The target is a sequence from the nonribosomal peptide synthetase ecdA: MTPMEEFSTFTWMDLSEPPEWNDVEACIKFLGEKGVVIDDVKCFDQVTNLKRFTERCNRDEEFSGLQVHQKWTKYFEKAKSIACYLELLNIAQFVFALSSHNANVERVSH

The starting design is a minibinder of 75 residues: QSLREQVELMMAQYEKKAELVERIAESMGFSPKETKSMVKAFKSFSEEMFKFLLKLAEEEEEEEEEEEEEEEEEQ

In silico complex, binder last:
């Protein structure tokens, strides 16, 4: 898998559309191959919760116009327990770091 | 399993996760300079995230204390 293909598996995190499990699962598989352990069963439940949140909030033009990090902050503030998003948070730590230099997905170093 | 306890568990894994970011960046073909930048971003993200989550945990604990006090007064 090339770096460009790997970045394409992260696009669901922008929350422009409700996330689908297949996209998140591909991201988890990539991270797992690199040594990052994500609990699939817990993550499935958390993605289900995130999907419902995103479906509701994307009906609001104000929410749809937020930056990605603002959308995630609102989700974390709404959850009463970190167990509702712990695996998602673990994914975000790695994905945001790996994407930090490549906001436009334009550069891959050899 | 309180919010604070879960955040503390994540903090305990912080250094191992930083090492993983470095190895992942190297396996993806990034230069040493780019790799250092990604590790720095991971640490910055993680530190801000922990501060945010610890603040939420403190607020949750304060709300629980207020609710318990109100219930005791009603009894």
């Amino acid at each position: 898998m090339t770096p460009m293909e790997e970045f394409s598996t992260f696009t669901w995190m922008d929350l422009s559309e409700p996330p689908e499990w297949n996209d998140v699962e591909a991201c988890i598989k990539f991270l797992g191959e690199k040594g990052v352990v994500i609990d699939d069963v817990k993550c499935f439940d958390q993605v289900t919760n995130l999907k419902r949140f995103t479906e509701r909030c994307n009906r609001d033009e104000e929410f749809s116009g937020l930056q990605v990090h603002q959308k995630w902050t609102k989700y974390f503030e709404k959850a009463k327990s970190i167990a509702c998003y712990l695996e998602l948070l673990n994914i975000a730590q790695f994905v945001f770091a790996l994407s930090s230099h490549n906001a436009n997905v334009e550069r891959v170093s050899h | 399993q309180s919010l604070r306890e879960q955040v503390e568990l994540m903090m305990a894994q912080y250094e191992k996760k930083a090492e993983l970011v470095e190895r992942i960046a190297e396996s993806m073909g990034f230069s040493p300079k780019e790799t250092k930048s990604m590790v720095k971003a991971f640490k910055s993200f993680s530190e801000e995230m922990f501060k945010f989550l610890l603040k939420l945990a403190e607020e949750e604990e304060e709300e629980e204390e207020e609710e318990e006090e109100e219930e005791e007064e009603e009894q």

The site is mostly helical. The target's Asn90 and Gln93 offer hydrogen bonds amid the hydrophobic Leu89, Phe94, Phe96, Ala97 and Leu98. The binder lays two helices across this surface. Near their connecting loop it meets target Phe7, Phe30 and Lys34, and in the other direction it reaches target Phe76, Glu77 and Leu86.

All structures and effects described here come from computational prediction, and real binding may differ. Each variant is made from the incumbent, the best design so far, and compared with it. Edits always refer to the binder, and they carry forward only when a variant becomes the incumbent.

## Variant 1: M38N

M38N ranks better than the starting design and becomes the incumbent. In the binder's second helix, Met38 lies against target Leu98 and His101, whereas the shorter, polar Asn38 only grazes them and Ala97. Meanwhile, binder Ile24 gains contact with target Phe94, and binder Met28 with target Leu98. Removing bulk here may let the first helix settle onto the hydrophobic surface.

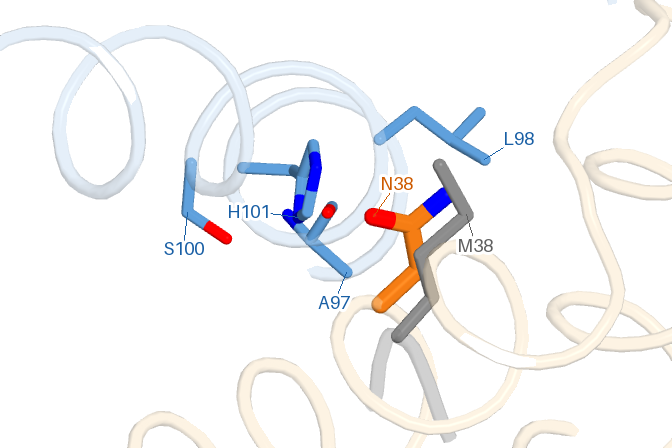
M38N, with the old side chain in gray, the new one in orange, and target Ala97, Leu98 and His101 in blue. Here and below, any dashes link polar atoms that lie close in one sampled model; the discussion ignores those that don't recur across predictions.

## Variant 2: L20Q/E34A

L20Q/E34A ranks about the same, so the incumbent stays. In the first helix, binder Gln20 rests on target Phe94 as leucine did. In the second, Ala34 still touches target His101 but lacks the glutamate's hydrogen bond to it. That bond may matter little, or a new one from binder Asn38 to the backbone of target Ala97 may compensate.

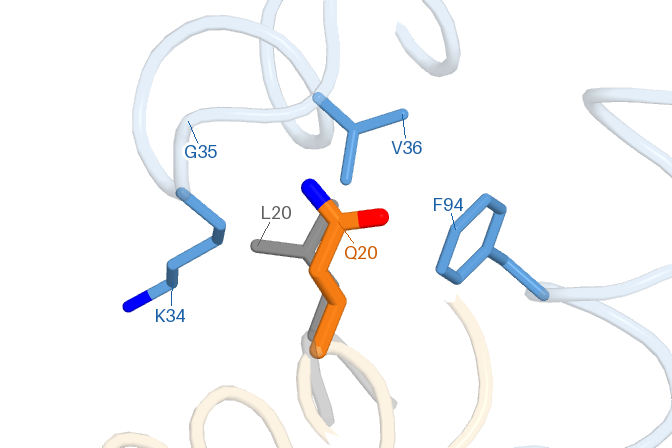
L20Q beside target Lys34, Val36 and Phe94.

## Variant 3: Q6L/I24L

Q6L/I24L is expected to reduce affinity sharply. Both edits lie in the first helix. Binder Leu6 keeps the contact with target Ile82, while Leu24 trades target Phe30 for Val36 and retains its other partners. Leucine branches farther from the backbone than isoleucine and may fit this patch less well, although the two edits cannot be separated here.

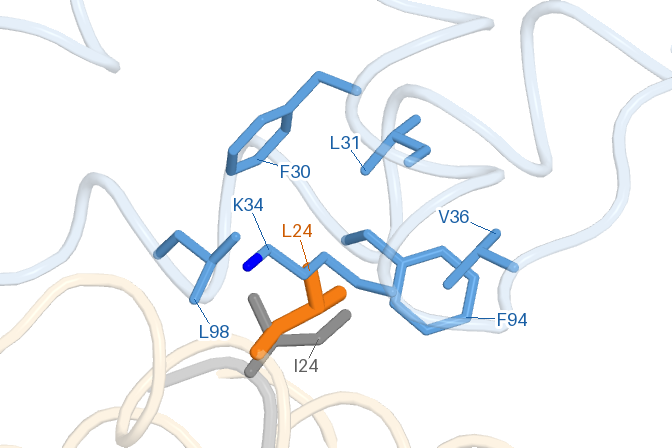
I24L among target Phe30, Lys34, Val36, Phe94 and Leu98.

## Variant 4: L20P/F42V/F45Y/S46D

L20P/F42V/F45Y/S46D ranks far worse, and the binder cannot be placed reliably on the target. In the incumbent, binder Phe42, Phe45 and Ser46 all meet target Gln93, the serine through a hydrogen bond. The edits alter that whole cluster and also put a helix-breaking proline into the first helix. Any of them could contribute.

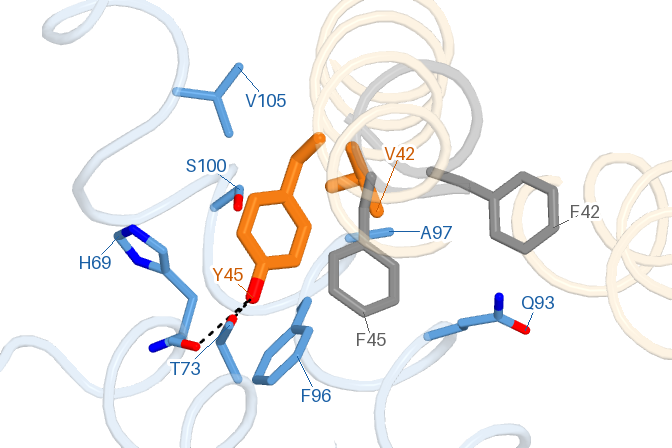
F45Y and F42V near target His69, Gln93, Phe96 and Ala97.

## Variant 5: F30W

F30W is predicted to destabilize the complex. The binder's Phe30 sits in the loop and leans on target Pro3 and Phe7. Tryptophan leaves both for target His101, which suggests that the larger ring does not sit comfortably in the same place.

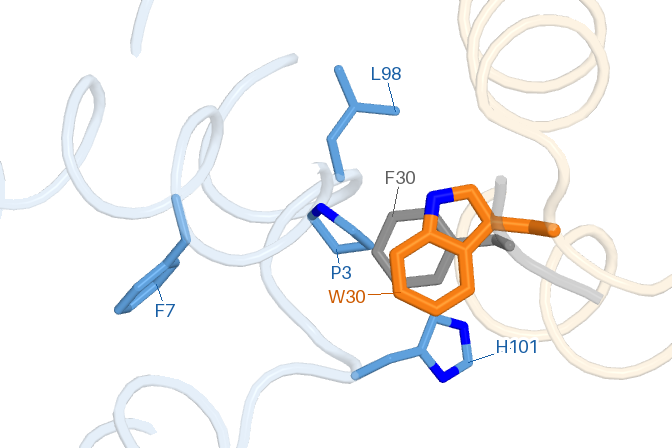
F30W with target Pro3, Phe7, Leu98 and His101.

## Variant 6: K17I/L53I

With K17I/L53I, the design ranks far worse and has no dependable binding geometry. In the incumbent, binder Lys17 hydrogen-bonds to target Asn90 and Gln93 and lies against Phe94, while binder Leu53 makes only glancing contact. An isoleucine side chain cannot form those bonds, so position 17 is the likelier cause, though it is not tested alone.

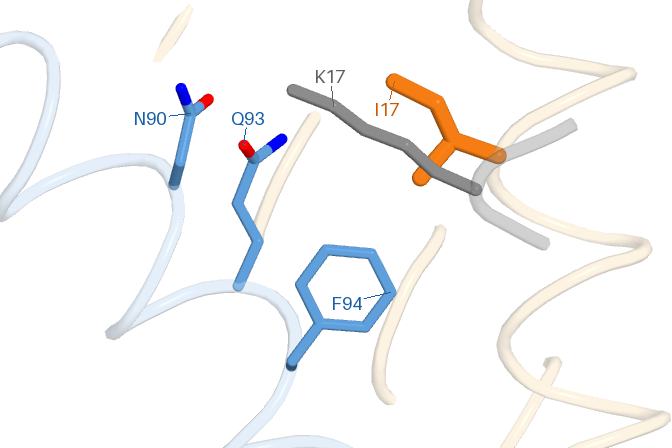
K17I beside target Asn90, Gln93 and Phe94.

## Variant 7: L20S/M28L/E34S/N38T

Lower affinity is expected for L20S/M28L/E34S/N38T. At the end of the first helix, binder Met28 spans target Glu6, Phe7, Phe30 and Leu98, but Leu28 reaches only Phe30. Both new serines keep their predecessors' partners, and binder Thr38 rests on target Ala97 and Leu98. Losing methionine's flexible reach is one plausible explanation.

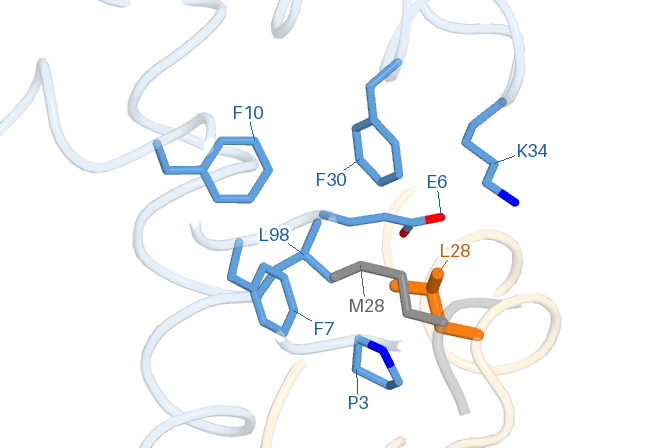
M28L among target Glu6, Phe7, Phe30 and Leu98.

## Variant 8: E48S/F52L

E48S/F52L is predicted to stabilize the complex, and both edits join the incumbent. Binder position 48 has no lasting target contact before or after. Farther along the second helix, Phe52 lies against target Phe76 and Glu77, whereas Leu52 merely brushes target Thr73. Binder Met49, however, gains target Thr73 and Phe76 while leaving Gln93. The smaller leucine may make room for this shift, though removing the charge at 48 could also help.

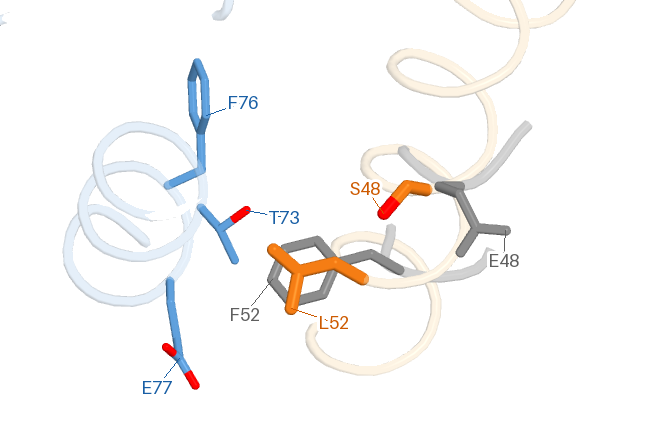
F52L and E48S with target Thr73, Phe76 and Glu77.

## Variant 9: K17E/F42I

K17E/F42I ranks far worse, leaving the binder's placement uncertain. Glutamate reverses the charge of binder Lys17 and cannot donate its hydrogen bond to target Asn90. Isoleucine at 42 removes the ring that lies against target Gln93. Either loss could unsettle the middle of the interface.

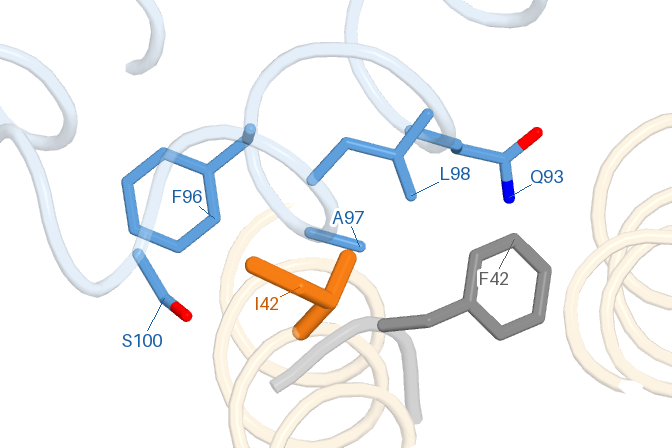
F42I, with the variant laid onto the incumbent's pose, near target Gln93, Phe96 and Ala97.

## Variant 10: Q6L

On its own, Q6L is expected to reduce affinity. Binder Gln6 touches target Leu86 in this incumbent, while Leu6 meets target Ile82 instead. Along the same helix, Met10 loses target Asn90, and Ile24 loses target Phe30 and Phe94. A new hydrophobic contact near one end may shift the helix at a cost farther along.

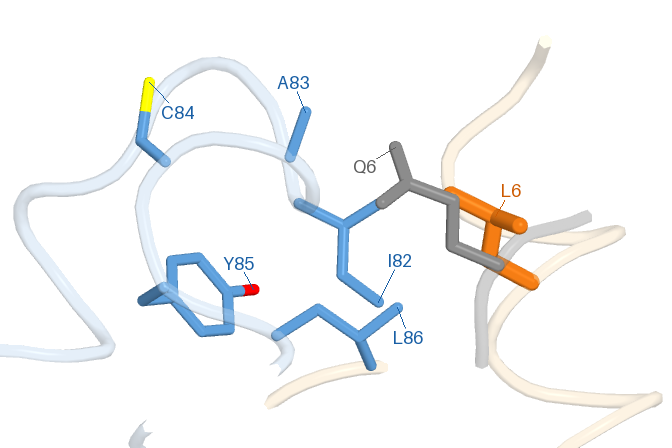
Q6L beside target Ile82, Tyr85 and Leu86.

## Variant 11: L3F/E34Q/S46N/E72G

The combination L3F/E34Q/S46N/E72G ranks worse. Binder Phe3 reaches target Ile82, and Asn46 preserves the hydrogen bond to target Gln93, but Gln34 only skims target His101 and binder Met49 loses target Thr73. Binder position 72 makes no sustained contact, although glycine could weaken its helix. The contacts single out no one cause.

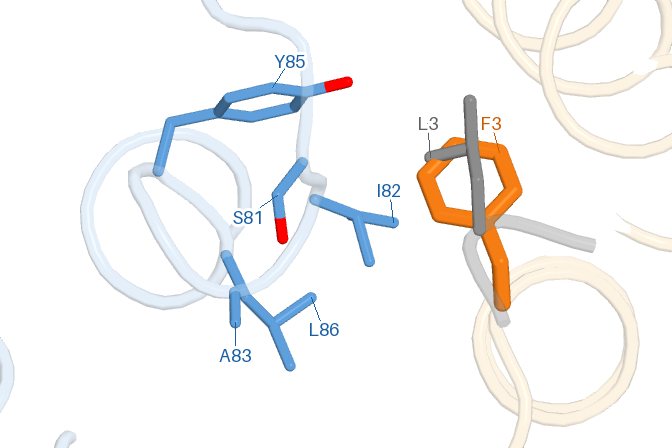
L3F near target Ile82, Tyr85 and Leu86.

## Variant 12: F30Y/E34R

A less stable complex is predicted for F30Y/E34R. In this incumbent, binder Phe30 and Glu34 both rest on target His101, and neither replacement does. Tyr30 makes only faint contact with target Glu6, Phe7 and Leu98, as does Arg34 with target Leu98 and Ser100. Packing around the loop appears to loosen.

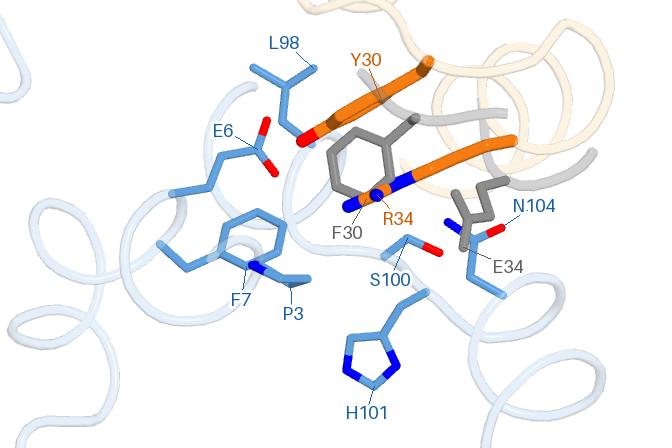
F30Y and E34R with target Glu6, Phe7, Leu98, Ser100 and His101.

## Variant 13: M28S

M28S ranks worse. Binder Met28 lies against target Glu6, Phe30 and Leu98, while serine gives these up for a light touch on target Pro3. Because this edit comes alone, it supports the inference that the patch favors a long, nonpolar side chain.

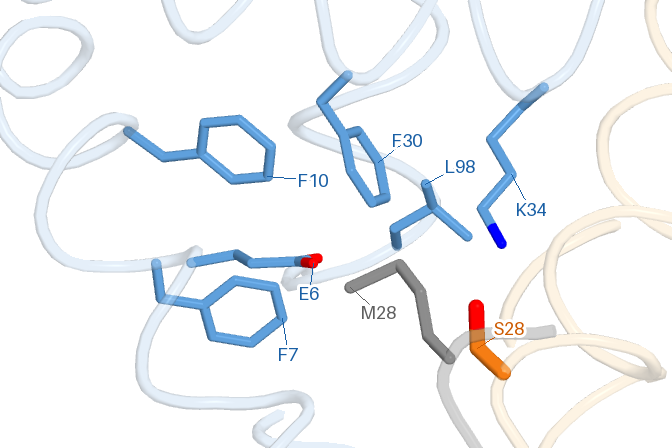
M28S among target Glu6, Phe10, Phe30 and Leu98.

## Variant 14: L9E/Y14H/E34Q/S48L

L9E/Y14H/E34Q/S48L is expected to enhance affinity and becomes the incumbent. Binder positions 9 and 14 have no persistent target contact before or after, and Gln34 leaves target His101 to graze Asn102. Leu48 reaches target His69, where serine had no partner. Binder Phe42 also gains target Phe94, and binder Leu52 settles against target Thr73. Broader packing along the second helix may explain the gain, but no single edit can claim it.

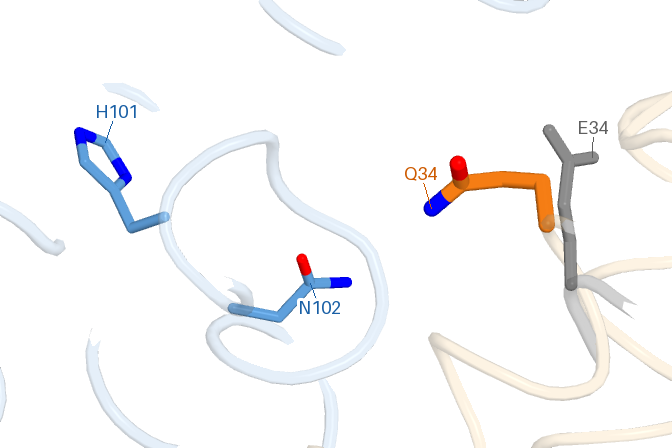
E34Q beside target His101 and Asn102.

## Variant 15: N38L/F42V

N38L/F42V is predicted to destabilize the complex severely, and no trustworthy pose emerges. In the incumbent, binder Asn38 hydrogen-bonds to the backbone of target Ala97, while binder Phe42 covers target Gln93, Phe94 and Ala97. Leucine's side chain cannot make that bond, and valine is probably too small to replace the ring.

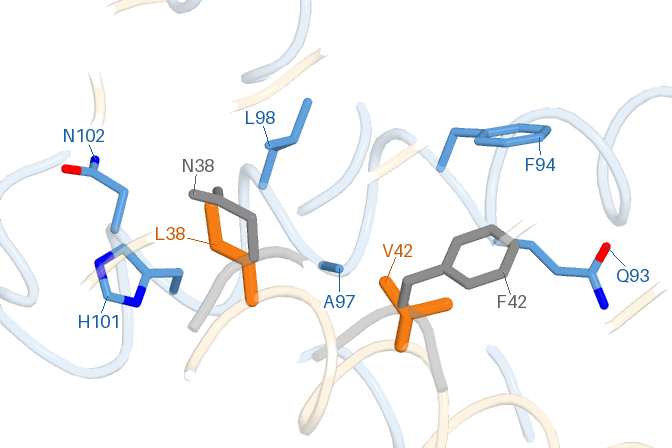
F42V and N38L with target Gln93, Phe94, Ala97 and Leu98.

## Variant 16: M49L/L52R

M49L/L52R ranks far worse. Binder Met49 contacts target Trp72, Thr73, Phe76 and Leu89, but Leu49 keeps only Phe76 and Leu89. Binder Arg52 forms a salt bridge with target Glu77 while losing Phe76, and the binder's Phe42 and Phe45 lose target Phe94 and Trp72, respectively. The new charge pair apparently cannot repay the lost hydrophobic packing.

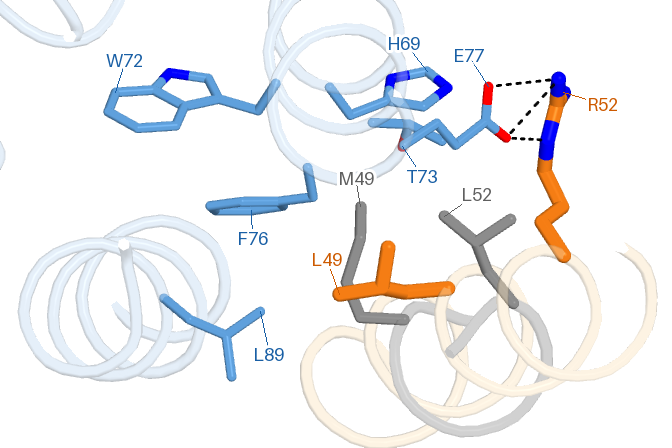
M49L and L52R among target Trp72, Thr73, Phe76, Glu77 and Leu89.

## Variant 17: M28S/F42H

A large drop in affinity is expected from M28S/F42H. Binder Ser28 only brushes target Phe7 and Phe30, where methionine lay against Phe10, Phe30 and Leu98. Binder His42 adds a hydrogen bond to the backbone of target Gln93 but loses Phe94 and Ala97. The penalty exceeds that of M28S alone, which suggests that histidine adds to it, though the incumbents differ.

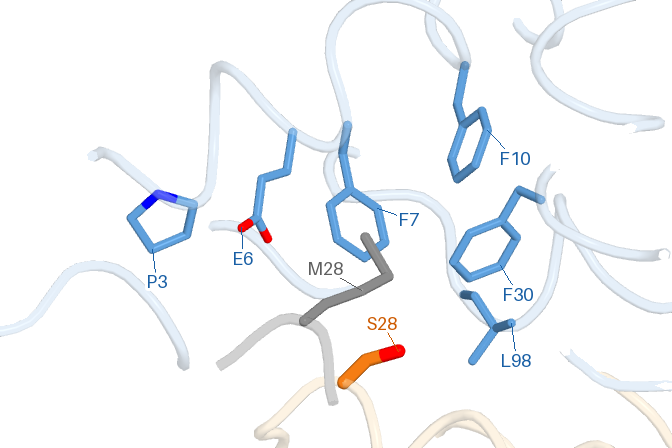
M28S with target Phe7, Phe10, Phe30 and Leu98.

## Variant 18: V7E/M10I/Q34Y/F42L

V7E/M10I/Q34Y/F42L ranks far below the incumbent. Binder Ile10 meets target Ile82 in place of Leu86 and Leu89, and binder Leu42 keeps target Gln93 but loses Phe94 and Ala97. Tyr34 finds target Ser100, while binder position 7 stays out of regular contact. Poorer packing on both helices is a reasonable reading.

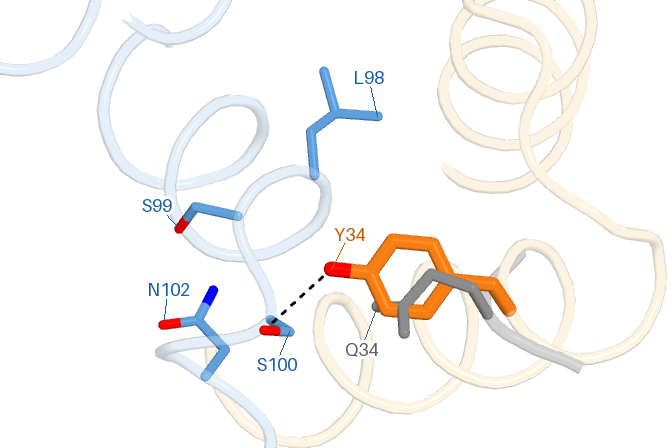
Q34Y near target Leu98, Ser100 and Asn102.

## Variant 19: I24Q

I24Q is predicted to destabilize the complex greatly. Binder Gln24 still meets target Phe30 and Lys34 but loses Phe94 and Leu98. Binder Ser27 also loses its hydrogen bond to target Lys34, and binder Leu48 parts from target His69. A polar amide seems poorly suited to this largely hydrophobic patch.

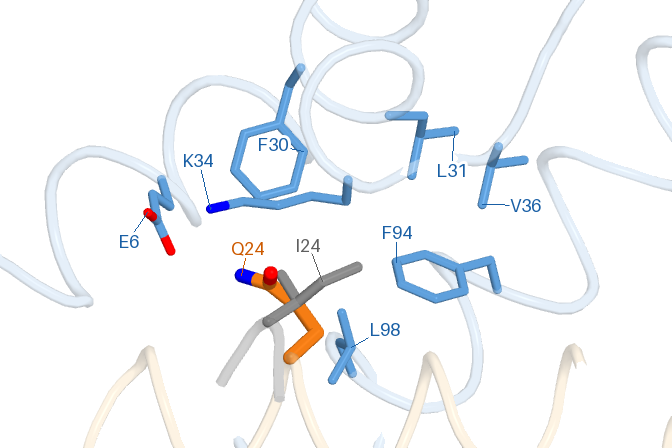
I24Q among target Phe30, Lys34, Phe94 and Leu98.

## What this target wants

The best design is variant 14, which ranks far better than the start and has a confidently predicted interface. It carries L9E/Y14H/E34Q/M38N/E48L/F52L.

Its sequence is: QSLREQVEEMMAQHEKKAELVERIAESMGFSPKQTKSNVKAFKSFSELMFKLLLKLAEEEEEEEEEEEEEEEEEQ

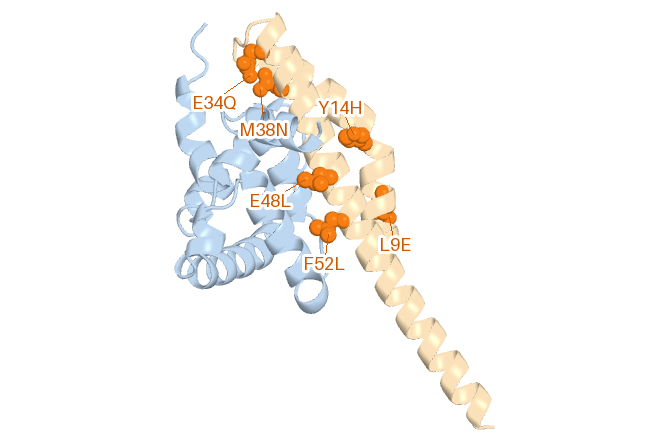
The final complex, with the target in pale blue, the binder in pale orange and the side chains that differ from the start as orange spheres.

The predictions favor closely fitted hydrophobic side chains on both helices. On the binder's first helix, Ile24 and Met28 share the patch formed by target Phe10, Phe30, Phe94 and Leu98, and a lone polar replacement at either ranks worse. On the second, Phe42 covers target Gln93, Phe94 and Ala97, while Phe45, Leu48, Met49 and Leu52 extend the packing over target His69, Trp72, Thr73 and Phe76. Support for these second-helix choices comes from contacts and combined edits.

The favored polar residues have specific partners: binder Lys17 with target Asn90, Ser27 with target Lys34, Ser46 with target Gln93, and Asn38 with the backbone of target Ala97. The predictions also prefer glutamine to leucine at binder position 6, and phenylalanine to tryptophan in the loop.

They weigh against shortening binder Met28 or making Ile24 polar, and every variant that replaces binder Lys17 or Phe42 ranks far worse, though always alongside other edits. An added hydrogen bond or salt bridge is no assurance of better predicted affinity when hydrophobic packing is lost with it.